Shaping a nanobody against a lipoyl-binding domain

The target was a lipoyl-binding domain-containing protein from an Actinomycetes bacterium. Its site combined an exposed strand edge, a hydrophobic patch and neighbouring loops bearing charged side chains. The binder was a nanobody, numbered sequentially along its chain, as was the target.

Target sequence: MASLIEHGEDLLVPERMIVAPGVGVFRTIGLNENSKLEAGQTVGMLDGPGTSVPIVSPFSGNLTSIIVEDGERLREGQPVAWLRVN

Starting nanobody: QVQLVETGGGLVQAGGSLRLSCAASGRTSSNLVYAWFRQAPGTEREFVALILRSGRTYYADSVKGRFVISRDNDKNMAYLQMNSLKSEDTAIYYCGAVNIDGSGGPSSGAQEIYWGQGTQVTVSS

Predicted complex (target, then binder):
Amino acid sequence: MASLIEHGEDLLVPERMIVAPGVGVFRTIGLNENSKLEAGQTVGMLDGPGTSVPIVSPFSGNLTSIIVEDGERLREGQPVAWLRVN
Amino acid sequence: QVQLVETGGGLVQAGGSLRLSCAASGRTSSNLVYAWFRQAPGTEREFVALILRSGRTYYADSVKGRFVISRDNDKNMAYLQMNSLKSEDTAIYYCGAVNIDGSGGPSSGAQEIYWGQGTQVTVSS
């Protein structure tokens, strides 16, 4: 898909950043970079006291890069991965 | 809505250095994340570096040890210091920004990226 880029607007830019939904420790689920994802698919887990929350992709696309490492402590909204939406 | 303008691109010999700047304006929040991506002809846009408001940084493996991302929160600026440049670093470099204001949380699980128009970096051998 050719990139259509306009400053400061929600347009046909294919890249999205998957972010942590809350505070916790990132746990990999074994996805490789460039894995195809379906909308709603889990890309990792976020572990907290007595909880384990999935980090999900709301879009179908390719997981182009996972930024964070297994065991890394994340804050809400912290970047986790890049997604290229198809 | 955030607008981004990149400056600092140009022609440089292999082994040389360049410093890119990214100025953010518009509805900037206190919690912007800045990133640099690049795109060479015939390729998809590639992640280069990212910096959180806290100053924490992440780099693509291809640039670790050569590139340094930084930011000036008071000026709404991000920078990419590129050292030991190689011909394969030739690309259009885009500044990206993501607003990760935690007050509303990430309602959809993914955040949209604001992009600049890009600045050309050409590394001659």

All structures and outcomes here came from computation, not experiment.

At the start, the binder's CDR3 ran alongside the target strand, with G109 and Q111 making backbone hydrogen bonds to target V19 and M17. CDR2 faced target I67, E72, Q78 and P79, while framework F37 and F47 lay against target W82. Each variant made swaps in the best binder so far, called the working design.

With Y58K and Q111A on the binder, predicted binding was about level with the starting design, which was kept. In CDR2, Y58 had rested on target I67 and V68 and hydrogen-bonded to E72 and Q78; lysine traded all this for a salt bridge to E72. In CDR3, A111 lost the side-chain contact with target V19 but kept the backbone bond to M17, which needs no particular side chain.

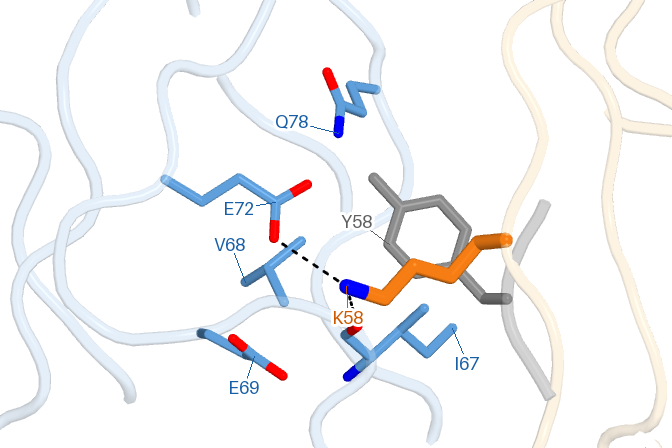
Y58K near target I67, V68, E72 and Q78, with the old side chain gray, the new one orange and target residues blue. The close-ups each come from a single predicted structure, whose polar contacts are dashed; only those that persist from model to model count as bonds in the text.

Due to R56K and S107N, the modelled interaction was reinforced, and this variant became the working design. Lysine at CDR2 position 56 kept arginine's salt bridge to target E72 but no longer lay against that side chain. CDR3 position 107 had no lasting contact before or after, and binder L50 gained one with target W82. These small changes did not clearly explain the gain.

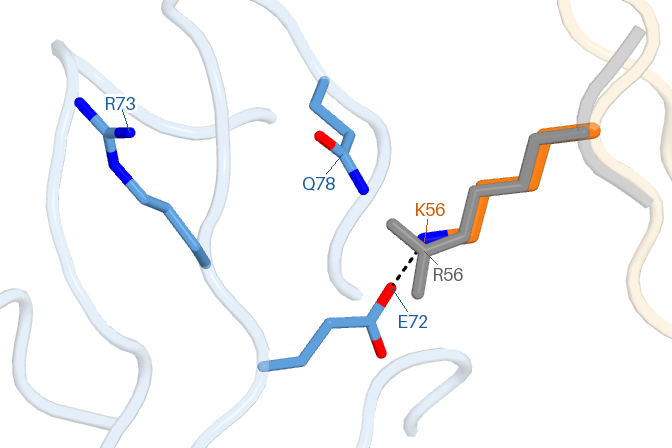
R56K near target E72, R73 and Q78.

With Y58V and Y114N installed, the nanobody was predicted to be a far inferior binder, and no reliable pose emerged. Valine lacks the reach and the hydroxyl that had let Y58 cover target I67 and V68 while bonding to E72 and Q78. That loss was a plausible cause, although Y114 in CDR3, which had no stable target contact, might have supported the loop.

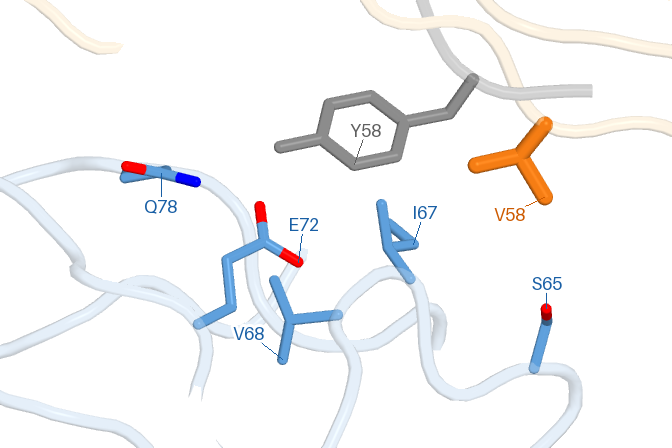
Y58V near target I67, V68, E72 and Q78.

For predicted binding, G109Y with Q111K was highly beneficial, and both were carried forward. G109 had only grazed the target strand, whereas tyrosine settled against target P58 and F59, good partners for an aromatic ring, taking over from binder A110. K111 gave up glutamine's contacts with target M17 and V19 and just brushed E9. The pose shifted, and binder S108 and A110 now made the backbone bonds to V19 and M17. This new strand pairing may have mattered as much as either side chain.

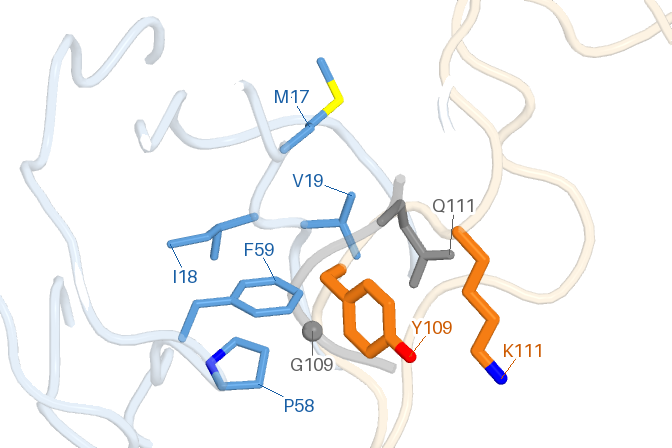
G109Y and Q111K near target M17, I18, V19, P58 and F59.

Under the L50Y and R53W variant, both swaps in CDR2, the computed interaction was disfavoured. Position 50 left target W82 for I67 and P79 and bonded to the I67 backbone. W53 lay across target R75, Q78 and P79, where arginine had made no regular contact. However, binder Y58 lost its hydrogen bond to target Q78, and binder R45 its bond to target R84, so the added bulk may have disturbed the existing fit.

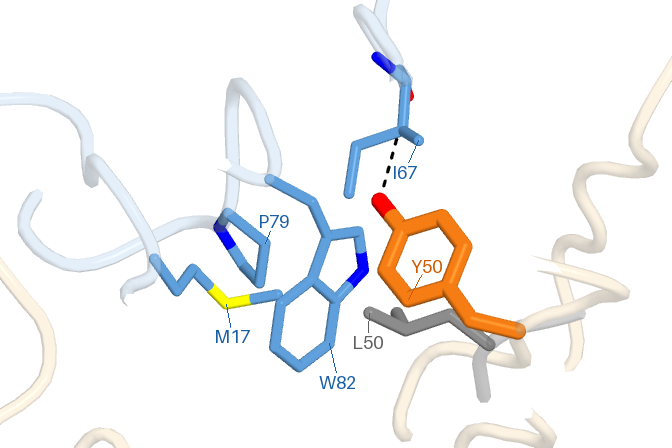
L50Y near target I67, P79 and W82.

Against the working design, the L50Y and G104D variant lost on predicted affinity. In a shifted pose, Y50 met target I67 and hydrogen-bonded to Q78 and the P79 backbone, but the framework lost contacts with target R84 and S65. In CDR3, G104 had skimmed target V19, P21 and E76, while aspartate held no contact. A negative charge near E76, or lost glycine flexibility, could have been costly.

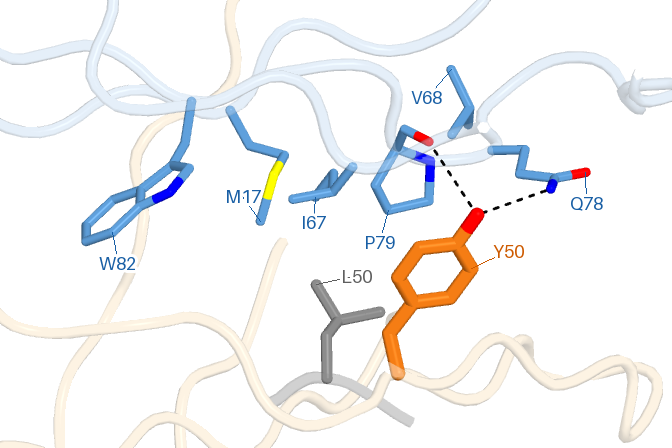
L50Y near target I67, Q78, P79 and W82.

L50Y and Y58K on the binder brought predicted binding down. Y50 again exchanged target W82 for I67, and the pose moved. K58 reached target I66 and its backbone, without the E72 salt bridge it had formed earlier. Nothing therefore replaced tyrosine's hydrogen bonds to target E72 and Q78, a possible reason for the decline.

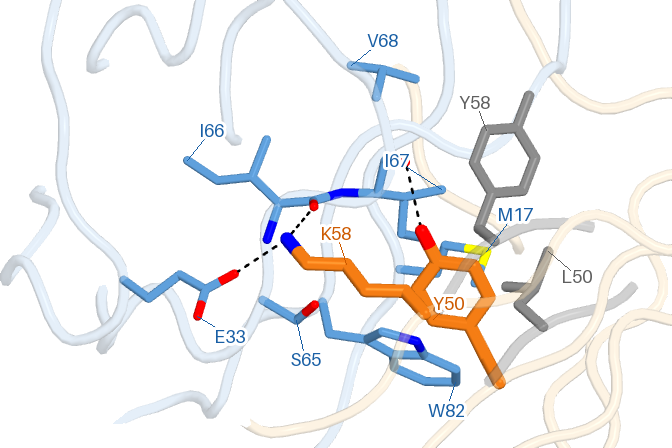
Y58K and L50Y near target I66, I67, V68 and W82.

Due to G104D and K111A, the modelled interaction was severely undermined, leaving no dependable pose. Both CDR3 residues had touched the target only lightly, G104 around P21 and E76, and K111 at E9. The pair added an acid and removed a base near acidic target residues, which suggested an electrostatic penalty.

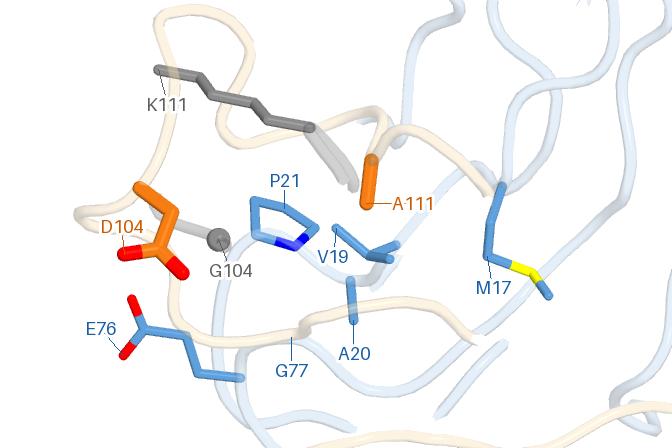
K111A and G104D near target M17, V19, P21 and E76.

With G104P and G105L installed, the design was expected to be a much poorer binder. The G105 backbone had hydrogen-bonded to target P21 and E76, but neither new residue kept a contact, and the salt bridge from binder E44 to target R84 also disappeared. Glycine permits backbone angles that proline and leucine resist, so this part of CDR3 probably could no longer bend to fit.

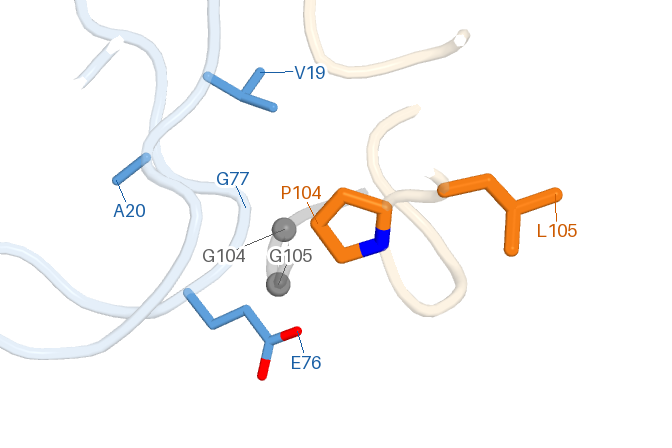
G105L and G104P near target V19, A20, E76 and G77, with the old binder laid onto the new pose.

For computed binding, the CDR3 pair I100P and N107Y was harmful. P100 sat against target G77, which isoleucine had only grazed, and Y107 reached target V56 and P58, whereas asparagine had brushed V19. Yet binder G105 lost its backbone bond to target P21. The added packing apparently did not repay the disturbance to the loop.

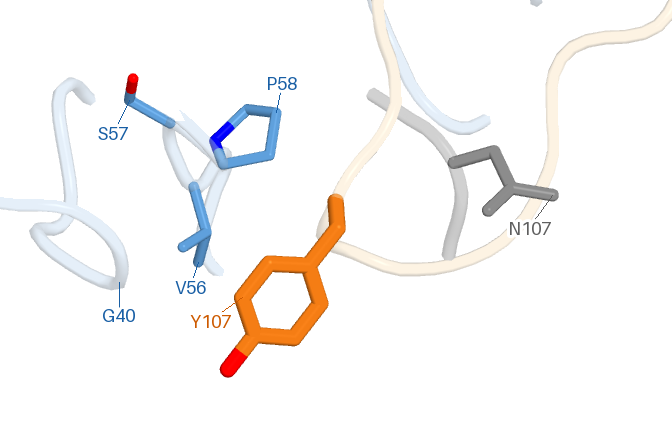
N107Y near target V56, S57 and P58, with the old binder laid onto the new pose.

Under the T28I and K111Y variant, the predicted interaction was strongly disfavoured. Position 28 in CDR1 stayed clear of the target. Y111 left the neighbourhood of target E9, lay against V19 and bonded to the M17 backbone, while binder Y109 replaced S108 in pairing with V19. CDR3 had thus slipped back to its starting alignment, and binder G105 lost its bond to target P21. This slip was a likely cost.

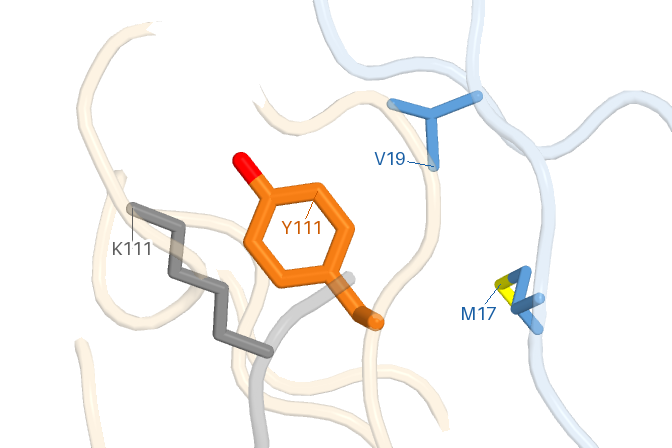
K111Y near target M17 and V19.

Against the working design, the Y58N and N107S variant lost on modelled affinity. Asparagine at 58 retained contact with target I67 but none with V68, E72 or Q78, suggesting that a short polar group could not stand in for tyrosine. Restoring serine at 107 removed only a faint contact with target V19.

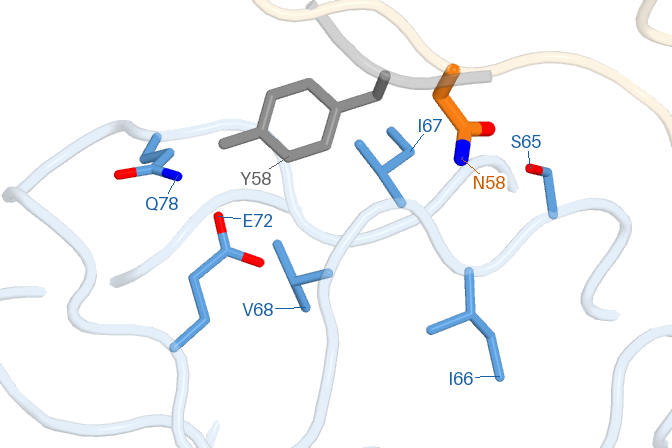
Y58N near target I67, V68, E72 and Q78.

With G105A and Y114H on the binder, computed binding went down. Alanine lost glycine's backbone bonds to target P21 and E76, and histidine lost tyrosine's light touch on target E6, H7 and G8. The pose shifted, with binder Y109 again pairing with target V19. Even a methyl group at 105 may have been too much, though its effect was not isolated.

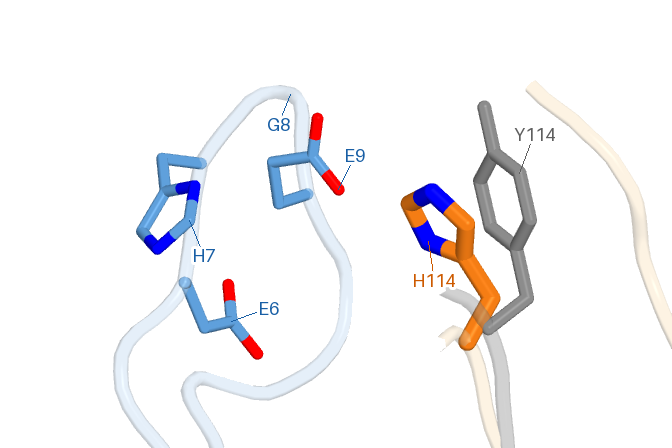
Y114H near target E6, H7, G8 and E9.

Due to L50N and I100L, the predicted interaction was badly undermined, and no convincing pose was found. L50 had lain against target W82, a hydrophobic surface that a small amide would cover poorly. I100 had only skimmed target G77 and P79, but leucine's different branching might have altered CDR3. Neither explanation could be checked without a pose.

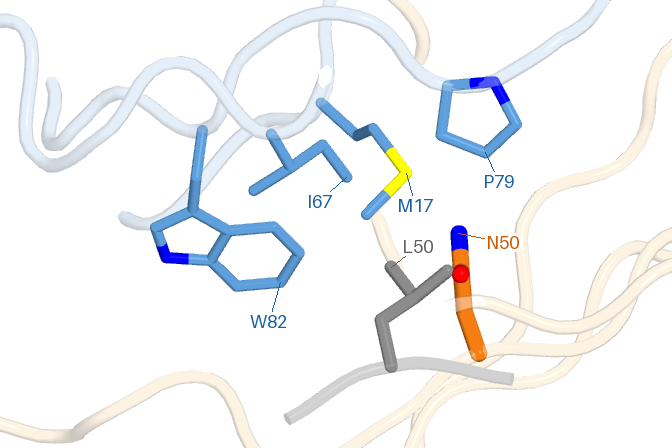
L50N near target M17, I67, P79 and W82.

With S108L and Y114F installed, the model predicted an inferior binder. L108 merely brushed target V19, and serine's backbone bond to it passed to binder Y109 as the pose shifted. Binder G105 lost its bond to target P21, and F114 lacked tyrosine's faint contact with the target's E6 loop. Once more, a loss accompanied the older strand alignment.

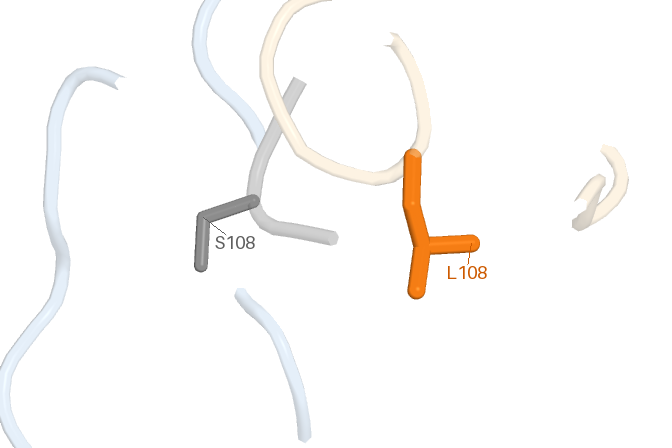
S108L, with the old binder laid onto the new pose and no target residue close enough to be drawn.

For predicted binding, L50Y with V98Y was beneficial, and this variant became the working design. In CDR3, V98 had touched target M17; tyrosine instead spanned V19 and P79 and hydrogen-bonded to the G77 backbone. Y50 left target W82 to rest on P79 and bond to Q78, and in the shifted pose binder K56 gained a bond to the target R73 backbone. Since L50Y had lost with its other partners, Y98 or the two rings together probably made the difference.

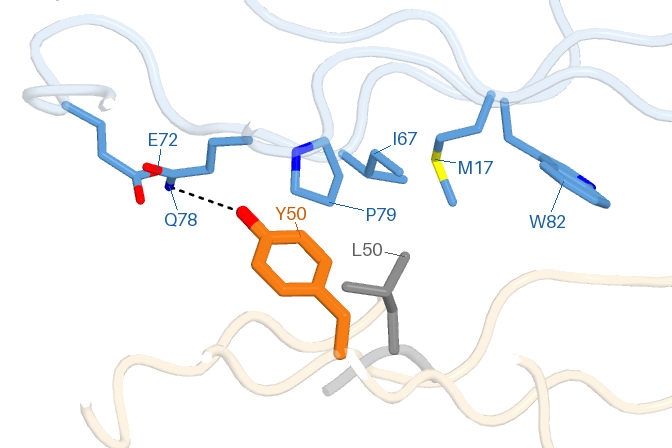
L50Y near target I67, Q78, P79 and W82.

Under the Y98M and Y114R variant, the modelled interaction was heavily disfavoured, with no trustworthy pose. Methionine offers neither the ring that had covered target V19 and P79 nor a hydroxyl for the G77 backbone. Y114 had no persistent target contact, so position 98 was the more obvious suspect, although every variant altering 114 had also lost.

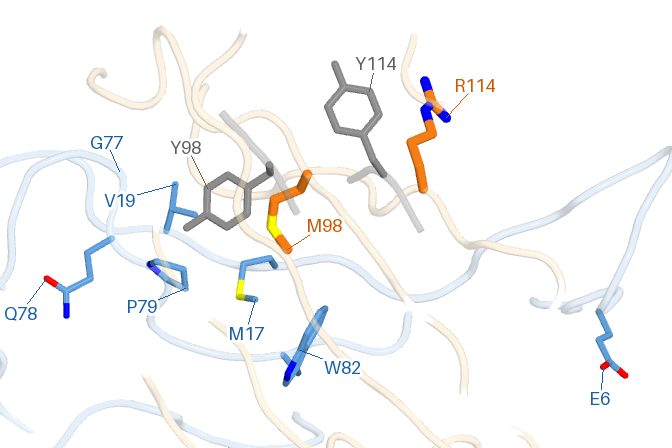
Y98M and Y114R near target E6, V19, G77 and P79.

Against the working design, the R53W and I100T variant lost heavily on predicted affinity. W53 gained a contact with target Q78, but binder Y50 lost its hydrogen bond to that residue, perhaps through crowding. I100 had by now rested on target R75 and G77, whereas the smaller, polar threonine only grazed G77.

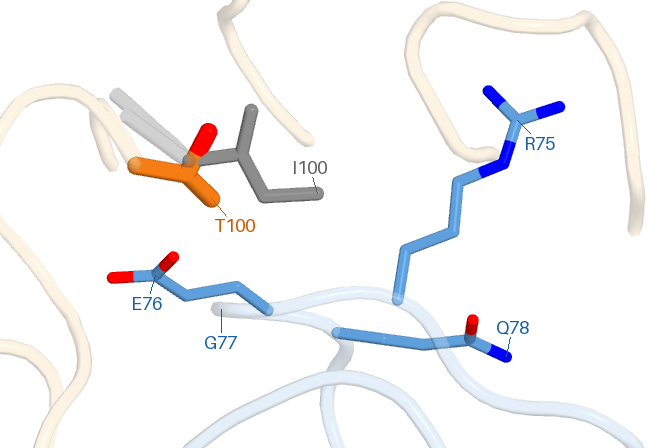
I100T near target R75, E76, G77 and Q78.

The best design overall carried L50Y, R56K, V98Y, S107N, G109Y and Q111K. It was predicted to bind far better than the start, with a confidently modelled interface.

Final nanobody: QVQLVETGGGLVQAGGSLRLSCAASGRTSSNLVYAWFRQAPGTEREFVAYILRSGKTYYADSVKGRFVISRDNDKNMAYLQMNSLKSEDTAIYYCGAYNIDGSGGPNSYAKEIYWGQGTQVTVSS

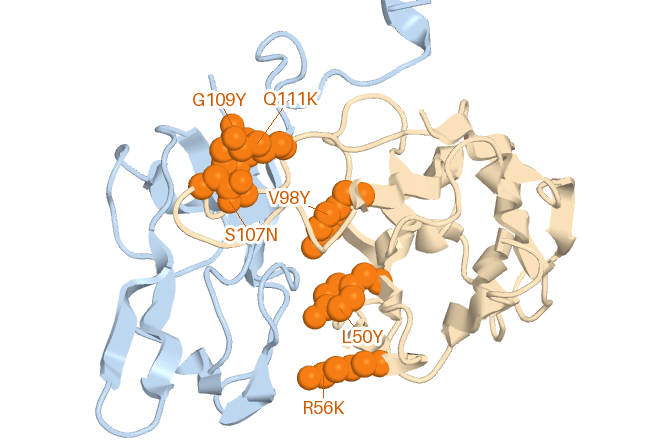
The final complex, with the target pale blue, the binder pale orange and side chains that differ from the start as orange spheres.

For this target, the predictions favoured a CDR3 whose backbone paired with target P21, V19 and M17 through binder positions 105, 108 and 110. That arrangement went with glycines at 104 and 105, serine at 108 and lysine at 111, near the target's acidic E9. They also favoured tyrosines able both to cover hydrophobic surface and to hydrogen-bond: Y109 at target P58, F59 and E9, and Y98 with Y50 around target G77, Q78 and P79. Binder Y58 covered target I67 and V68, and I100 lay against target R75 and G77.

Framework aromatics F37, F47 and W115 met target W82. Complementary charges completed the modelled interface, with binder K56, K64, E44 and D101 pairing with target E72, E69, R84 and R75, respectively.

The predictions argued against replacing the glycines at 104 and 105, shortening residue 58, changing I100 or Y114, putting tryptophan at 53, and using Y50 without Y98. Because swaps came in pairs, these were trends rather than isolated effects. Extra contacts were generally not favoured when they came at the expense of the CDR3 backbone pairing.